Mutating a nanobody against a Stenotrophomonas fimbrial adhesion domain

An aspartate stood out on one strand of the binding site, its charge set beside a run of hydrophobic residues, and the starting nanobody met it with an arginine. The target was a fimbrial-type adhesion domain-containing protein from Stenotrophomonas, possibly a single domain of it. Every structure and every effect on binding described here came from computer prediction, and none was measured.

Target sequence: MTVTCLVPVRFAFMGIDNTGDSASVATRYGLGLSPDAEKIGGAVISFKDPSSDGSPVHYTRSEDGGQQWEPSGNEGSTWLGKVSINGFSTAPGVVTGPDPIASLQVDLEVRTYVQPTNALTIDDNVPIHGSATVDLIYL

Starting nanobody, the first lead: DVQLQASGGGSVQAGGSLRLSCVASQNTSIFSILGWYRQVPGSQRERVALILGDIILYAGSVEGRFTISRDNAKNSIYLQMNNLKPEDSAVYYCRAARKYDYWGQGTQVTVSS

A model of the two together, with the target as the first chain:
């Protein structure tokens, strides 16, 4: 995933779960419902290896709509929140929020977690239908 | 647990106005994220208007025509939609979030040419 701006700007990402309330864990992205309206599971979407103009950048997160920020991430990765916003800083440990940057390159990883078969009523193939939007927010 | 009840949709001719309302079961002051989204069948849900802390954001297609507001005394958020166009026809969903993500059931808006 790449973002390119004409001038350095502060921005963040927020996830939108397009499946309604289908996630088996409320903080994850839904995978749809079974024919018996059972939650199939959930997905975690993560950022990996963020850089700006070839230099590594660091994660920052706000859980209160951009009022307070904290460093985030573990082992070069952090999750895309549905109720938090995720930005990037040019230095680690920043609590002042995202720094202005003109470019971002970052990988997205999706991990899916399906409910155990004994937690579902299965009498045929159950389709897995996830849909999420990565929403870019200028700060 | 939070419940959101959306209302105010309907049919209107192009150039008309509608006001959408969304009533929360809890005081809207506790949410750091409040918004209106819309969806046309077969498409992804798109952001129309968002209150993010002290910042208000609009989709480019609605900026200058739509206004999001809240009234915490009534546990409500609103979307005033002016100068409506046929492309504004969709199901409109309200959203409130803090720790968990809560959505209204949707209200249909139909704009005829």
């Amino acid at each position: 995933m790449t973002v390119t701006c004409l001038v350095p700007v502060r921005f963040a990402f927020m996830g939108i779960d397009n499946t309604g309330d289908s996630a088996s864990v409320a903080t994850r992205y839904g995978l749809g419902l079974s024919p018996d309206a059972e939650k199939i599971g959930g997905a975690v979407i993560s950022f990996k290896d963020p850089s700006s103009d070839g230099s590594p950048v660091h994660y920052t997160r706000s859980e209160d709509g951009g009022q307070q920020w904290e460093p985030s991430g573990n082992e070069g990765s952090t999750w895309l929140g549905k109720v938090s916003i995720n930005g990037f800083s040019t230095a680690p440990g920043v609590v002042t929020g995202p720094d202005p940057i003109a470019s971002l390159q970052v990988d997205l990883e999706v991990r899916t977690y399906v409910q155990p078969t004994n937690a579902l009523t299965i009498d045929d193939n159950v389709p897995i239908h996830g849909s999420a939007t990565v929403d870019l927010i200028y700060l | 647990d939070v419940q959101l009840q959306a209302s105010g949709g309907g049919s209107v001719q192009a150039g008309g106005s509608l006001r959408l309302s969304c009533v929360a079961s809890q005081n809207t002051s506790i949410f750091s994220i409040l918004g209106w989204y819309r969806q046309v069948p077969g498409s992804q849900r798109e952001r129309v208007a968002l209150i993010l802390g002290d910042i208000i954001l609009y989709a480019g297609s609605v900026e200058g025509r739509f206004t999001i507001s809240r009234d915490n005394a009534k546990n409500s958020i609103y979307l005033q939609m002016n100068n409506l166009k046929p492309e504004d026809s969709a199901v409109y969903y309200c959203r409130a979030a803090r720790k968990y993500d809560y959505w209204g059931q949707g209200t249909q808006v139909t704009v005829s040419s």

Numbering was sequential along each chain, with no antibody scheme applied, and all mutations were in the binder. That aspartate, target D135, formed a salt bridge with binder R47, while binder Y37 and W103, also in the framework, rested against target I16.

G53S, in CDR2, left predicted binding about the same. The glycine had only grazed target G65 and Q67, whereas serine lay against Q67 and hydrogen-bonded to the backbone of target D64. A small polar side chain suited this loop but brought no clear gain, and it was not kept.

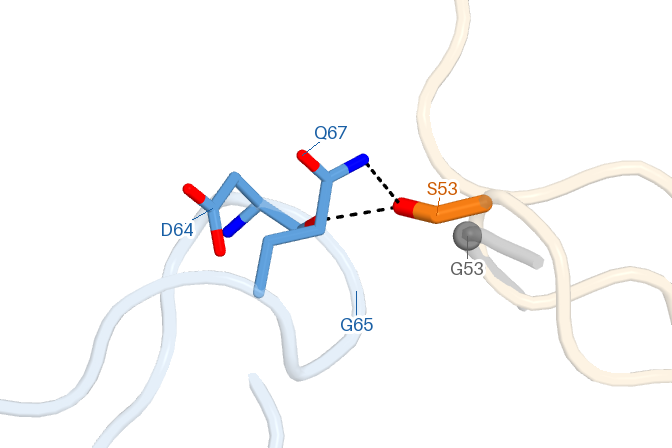
G53S near target D64, G65 and Q67, with the old side chain gray, the new one orange and target residues blue. Dashes in these pictures mark polar contacts in a single prediction; the text goes by what most predictions agree on, which may be fewer bonds.

K99Y and D101F, made together in CDR3, were predicted to be severely damaging. Both original residues had brushed target V83, and binder D101 also target K82, but the model could not place the variant reliably. Trading two charges for rings may have crowded the loop, though neither mutation could be blamed individually.

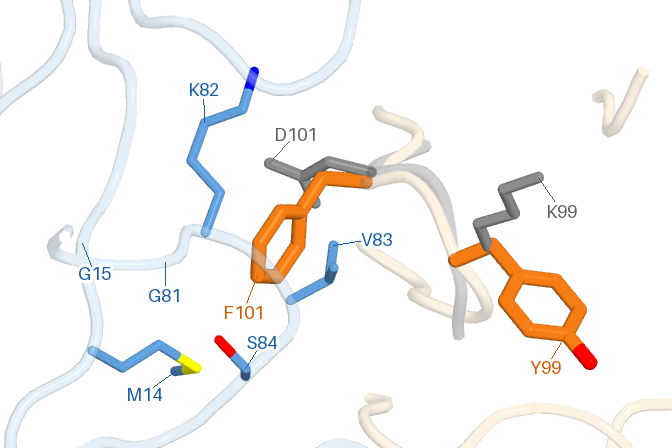
K99Y and D101F with target M14, K82 and V83.

With L57R in CDR2, the nanobody was predicted to bind more tightly. Leucine had hardly reached target I137 and Y138, while arginine hydrogen-bonded to the Y138 backbone. Binder L50 also gained contact with target M14 and I137, and binder I55 with target L139, although binder R95 left M14. The long hydrogen-bond donor probably helped seat CDR2 along the end of this strand. This variant became the current lead.

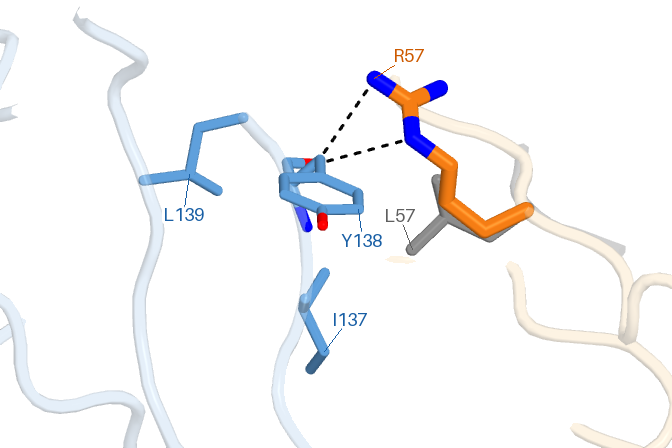
L57R beside target I137, Y138 and L139.

A97V, in CDR3, was predicted to be tolerated, with no clear benefit. Valine sat against target V83 as alanine had. Polar contacts appeared elsewhere, including a salt bridge from binder D101 to target K82, but binder I33, L50 and L52 each gave up some hydrophobic packing. These shifts may have cancelled out, and alanine stayed.

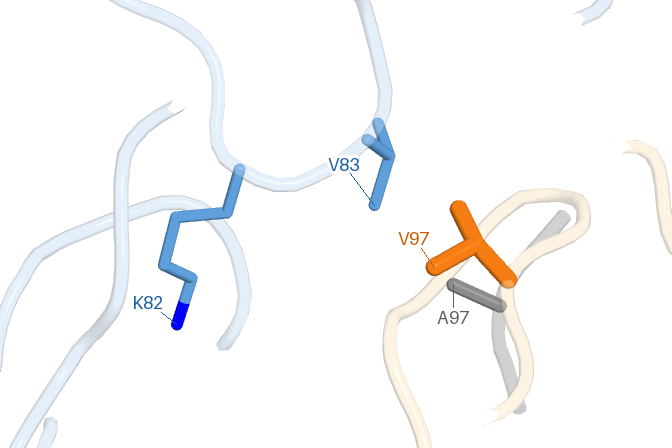
A97V next to target K82 and V83.

Predicted binding was far weaker with L52D in CDR2. Leucine had nestled against target G65, I85 and I137, and with aspartate no dependable arrangement of the complex emerged. The likely reason was the cost of burying a charge in a nonpolar patch with nothing to pair with.

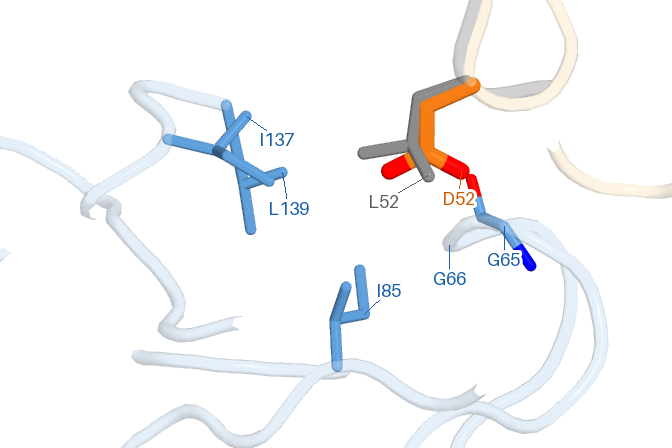
L52D with target G65, I85 and I137.

Y100I, in CDR3, made no appreciable difference to predicted binding. Tyrosine had leaned on target A26, and isoleucine only skimmed A26 and V83. The ring's contact seemed to contribute little, and the current lead was unchanged.

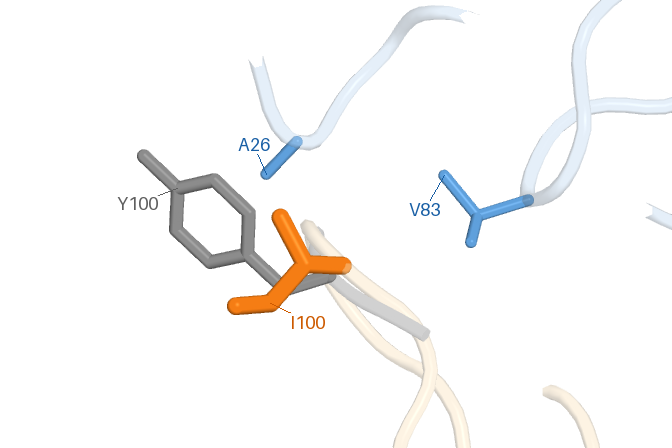
Y100I near target A26 and V83.

The CDR2 pair L52Y and I55S made the nanobody much less likely to bind, by the model. The leucine had covered target G65, I85 and I137 and the isoleucine had met target L139, but the variant's position on the target was uncertain. Tyrosine may have been too large, serine too small and polar, or both.

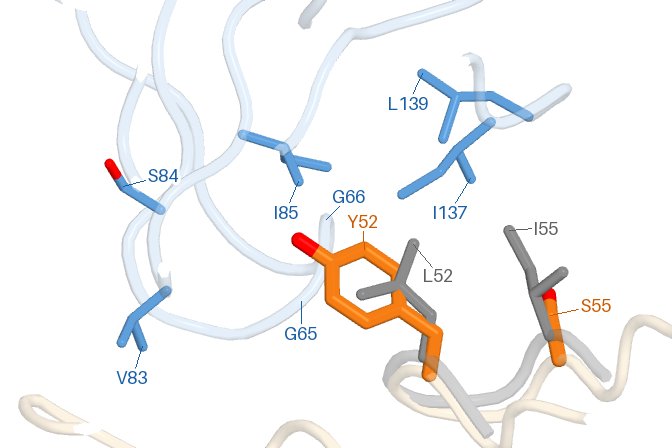
L52Y and I55S with target G65, I85, I137 and L139.

Y100G, in CDR3, was predicted to be roughly neutral. Glycine lost tyrosine's contact with target A26 and only came close to target V83. As with isoleucine, this suggested that the position carried little of the interface. Tyrosine remained in the current lead.

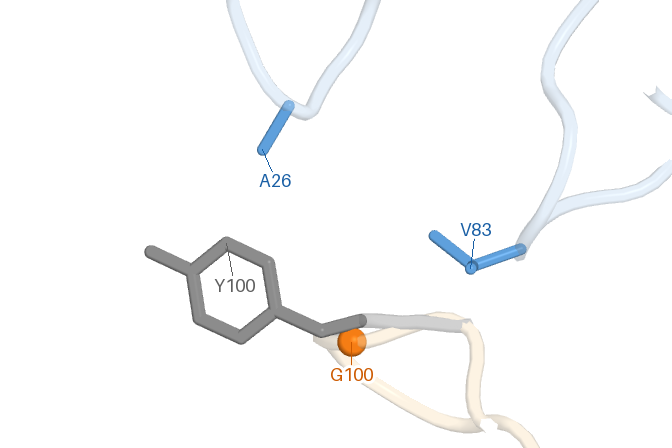
Y100G with target A26 and V83.

S32P in CDR1, combined with G53S in CDR2, was predicted to be advantageous. Proline lay against target D64 as the old serine had, and binder S53 again reached the D64 backbone and target Q67, where glycine had made little contact. Binder R57 added a hydrogen bond to the backbone of target L139, and binder R95 returned to target M14. G53S alone had been neutral in the starting design, so the proline may have helped by stiffening CDR1, but it was never tried separately. Both mutations passed into the current lead.

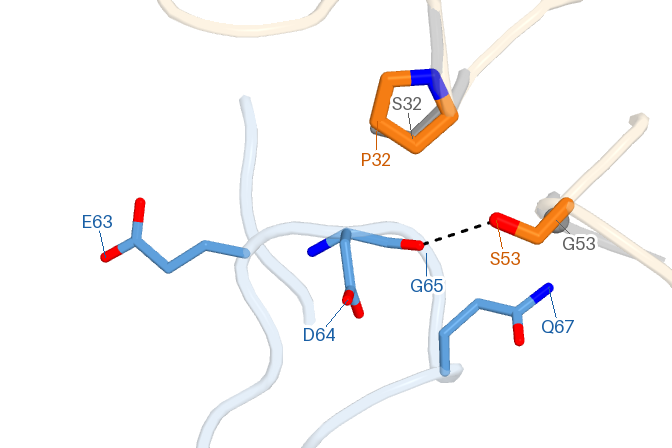
S32P and G53S beside target E63, D64, G65 and Q67.

A97H, in CDR3, was predicted to bind far more weakly. Alanine had fitted against target V83, whereas the histidine variant found no convincing placement. Since valine had been accepted here, the larger, more polar ring was probably a poor fit for a tight hydrophobic spot.

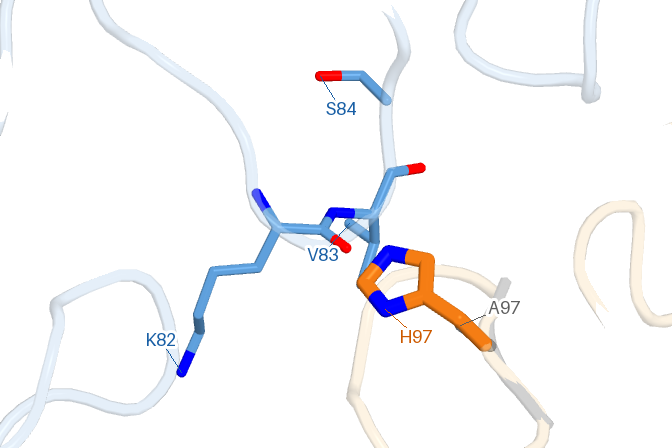
A97H near target K82, V83 and S84.

For D101Y in CDR3, predicted binding was much weaker. Aspartate had touched target V83, and tyrosine made more contacts, lying against target K82 and V83 and hydrogen-bonding to target D21 and K82. However, binder R95, A97 and Y100 lost their packing with target M14, V83 and A26, respectively. The ring may have gained its contacts by displacing the rest of CDR3, and it also removed a negative charge near the target lysine.

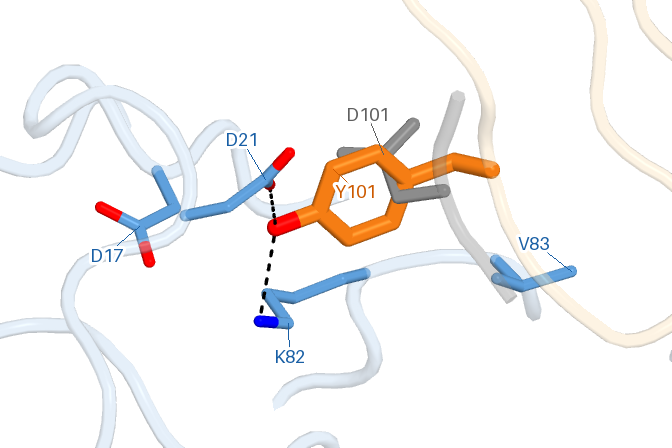
D101Y with target D17, D21, K82 and V83.

S53G and R57F together, both in CDR2, were predicted to be strongly damaging. Glycine gave up serine's hydrogen bond to target D64 and its close fit with Q67. Phenylalanine rested on target I137 but could not replace arginine's bonds to the Y138 and L139 backbone, and binder L50 and I55 slipped from I137 and L139. The earlier single mutations made loss of the arginine the likelier cause, although this pair did not isolate it.

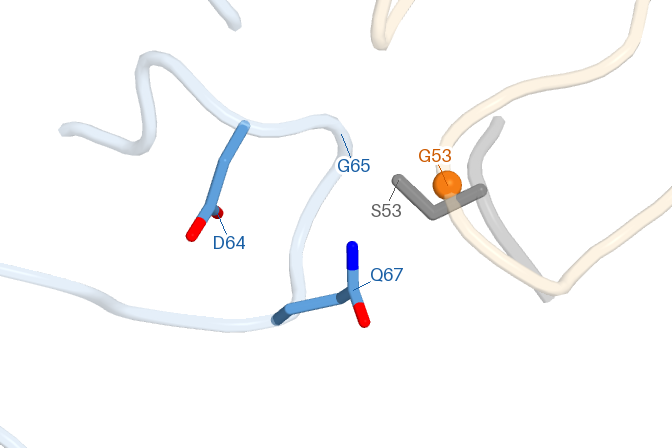
S53G near target D64, G65 and Q67.

S53A, in CDR2, was predicted to bind about as tightly as the current lead. Alanine lay against target G65 and Q67 without serine's bond to the D64 backbone. Binder R57 also lost its bond to target L139, and binder R95 its contact with target M14. The hydroxyl thus appeared dispensable, but with no gain from removing it, serine was retained.

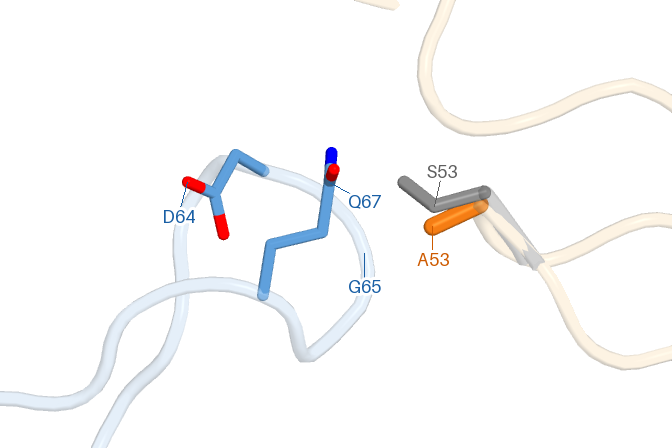
S53A beside target D64, G65 and Q67.

R95S, at the base of CDR3, left predicted binding essentially unchanged. Arginine had touched target M14 and hydrogen-bonded to the K82 backbone, while serine made no lasting contact. At target I16, binder R45 took over from W103. The contacts did not explain why the loss cost so little, and the mutation was not carried forward.

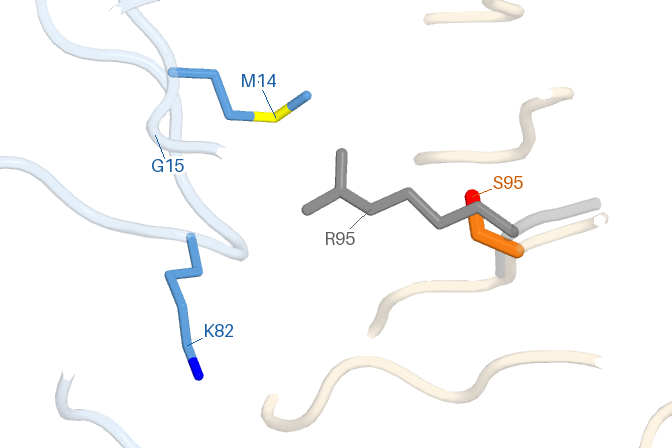
R95S with target M14, G15 and K82.

Predicted binding was stronger with A97P in CDR3. Proline kept alanine's contact with target V83. Around it, binder I33 moved from V83 to target G65, binder R95 bonded to the target G15 backbone and binder D101 settled against target K82, while binder L50 and R95 left target M14. Proline was compact and nonpolar like alanine and valine, so its advantage may have come from restraining the loop backbone. It joined the current lead.

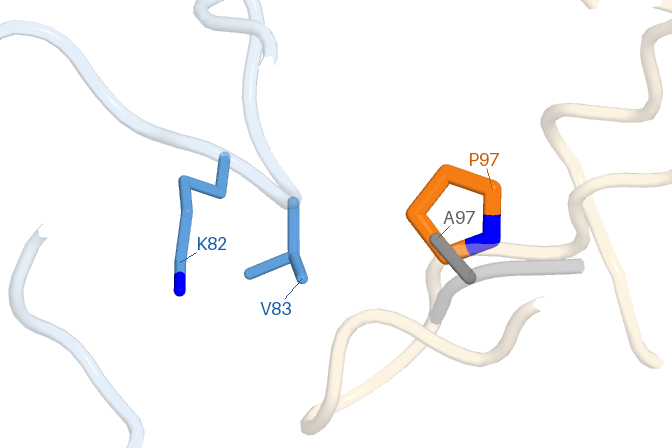
A97P next to target K82 and V83.

I55F in CDR2 with D101N in CDR3 left the nanobody far less likely to bind, by the model. The isoleucine had rested on target L139 and the aspartate on target K82, and the variant could not be positioned with any certainty. Extra bulk at L139 or the lost charge beside K82 could each have been responsible.

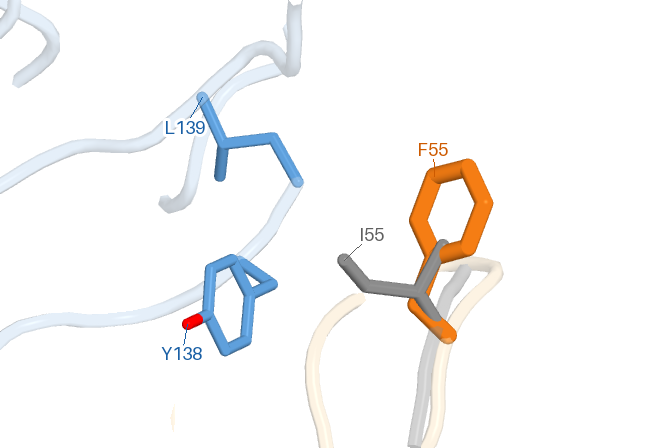
I55F near target Y138 and L139.

L52T in CDR2 and R98L in CDR3, made together, were predicted to bind more weakly. Threonine kept leucine's contact with target G65 but fell short of I85, and binder S53 lost its bonds to the target D64 and G65 backbone. At binder position 98, leucine was as distant from target V83 as arginine had been. The contacts pointed to position 52, without proving it, and neither mutation was kept.

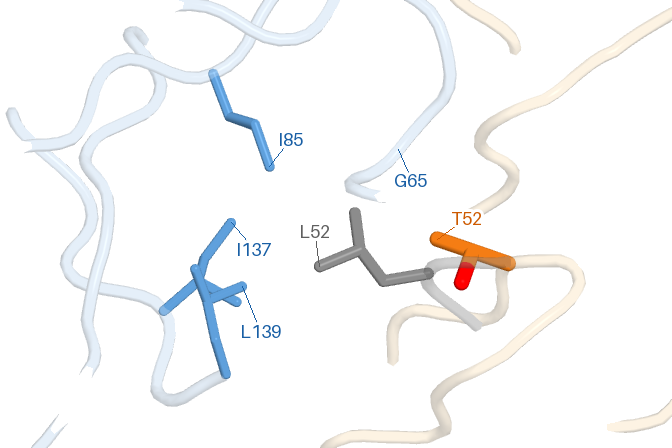
L52T with target G65, I85, I137 and L139.

The best design carried S32P, G53S, L57R and A97P. It was predicted to bind much more tightly than the starting nanobody, with a confidently modelled interface.

Final sequence: DVQLQASGGGSVQAGGSLRLSCVASQNTSIFPILGWYRQVPGSQRERVALILSDIIRYAGSVEGRFTISRDNAKNSIYLQMNNLKPEDSAVYYCRAPRKYDYWGQGTQVTVSS

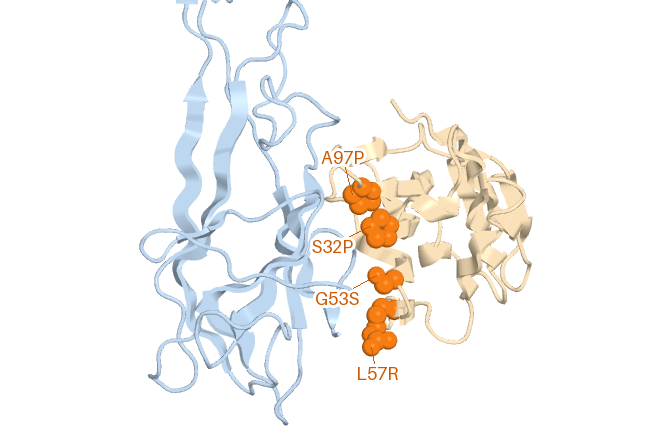
The final complex, with the target pale blue, the binder pale orange and side chains that differ from the start as orange spheres.

Against this target, the predictions favored a CDR2 with leucine at binder position 52 to cover target G65 and I85, and arginine at 57 to bond with the backbone of target Y138 and L139. Isoleucine at 55, against target L139, was also worth keeping, though it was only ever replaced alongside another mutation. They favored proline at binder 97 against target V83, proline at 32 together with a small residue at 53 along the target D64 loop, and aspartate at 101 near target K82. Binder positions 95 and 100 were forgiving, and the framework contacts with target I16 and D135 persisted but were never tested directly. The changes to avoid were a negative charge at 52 and bulky rings at 97 or 101, even a ring that made new contacts of its own.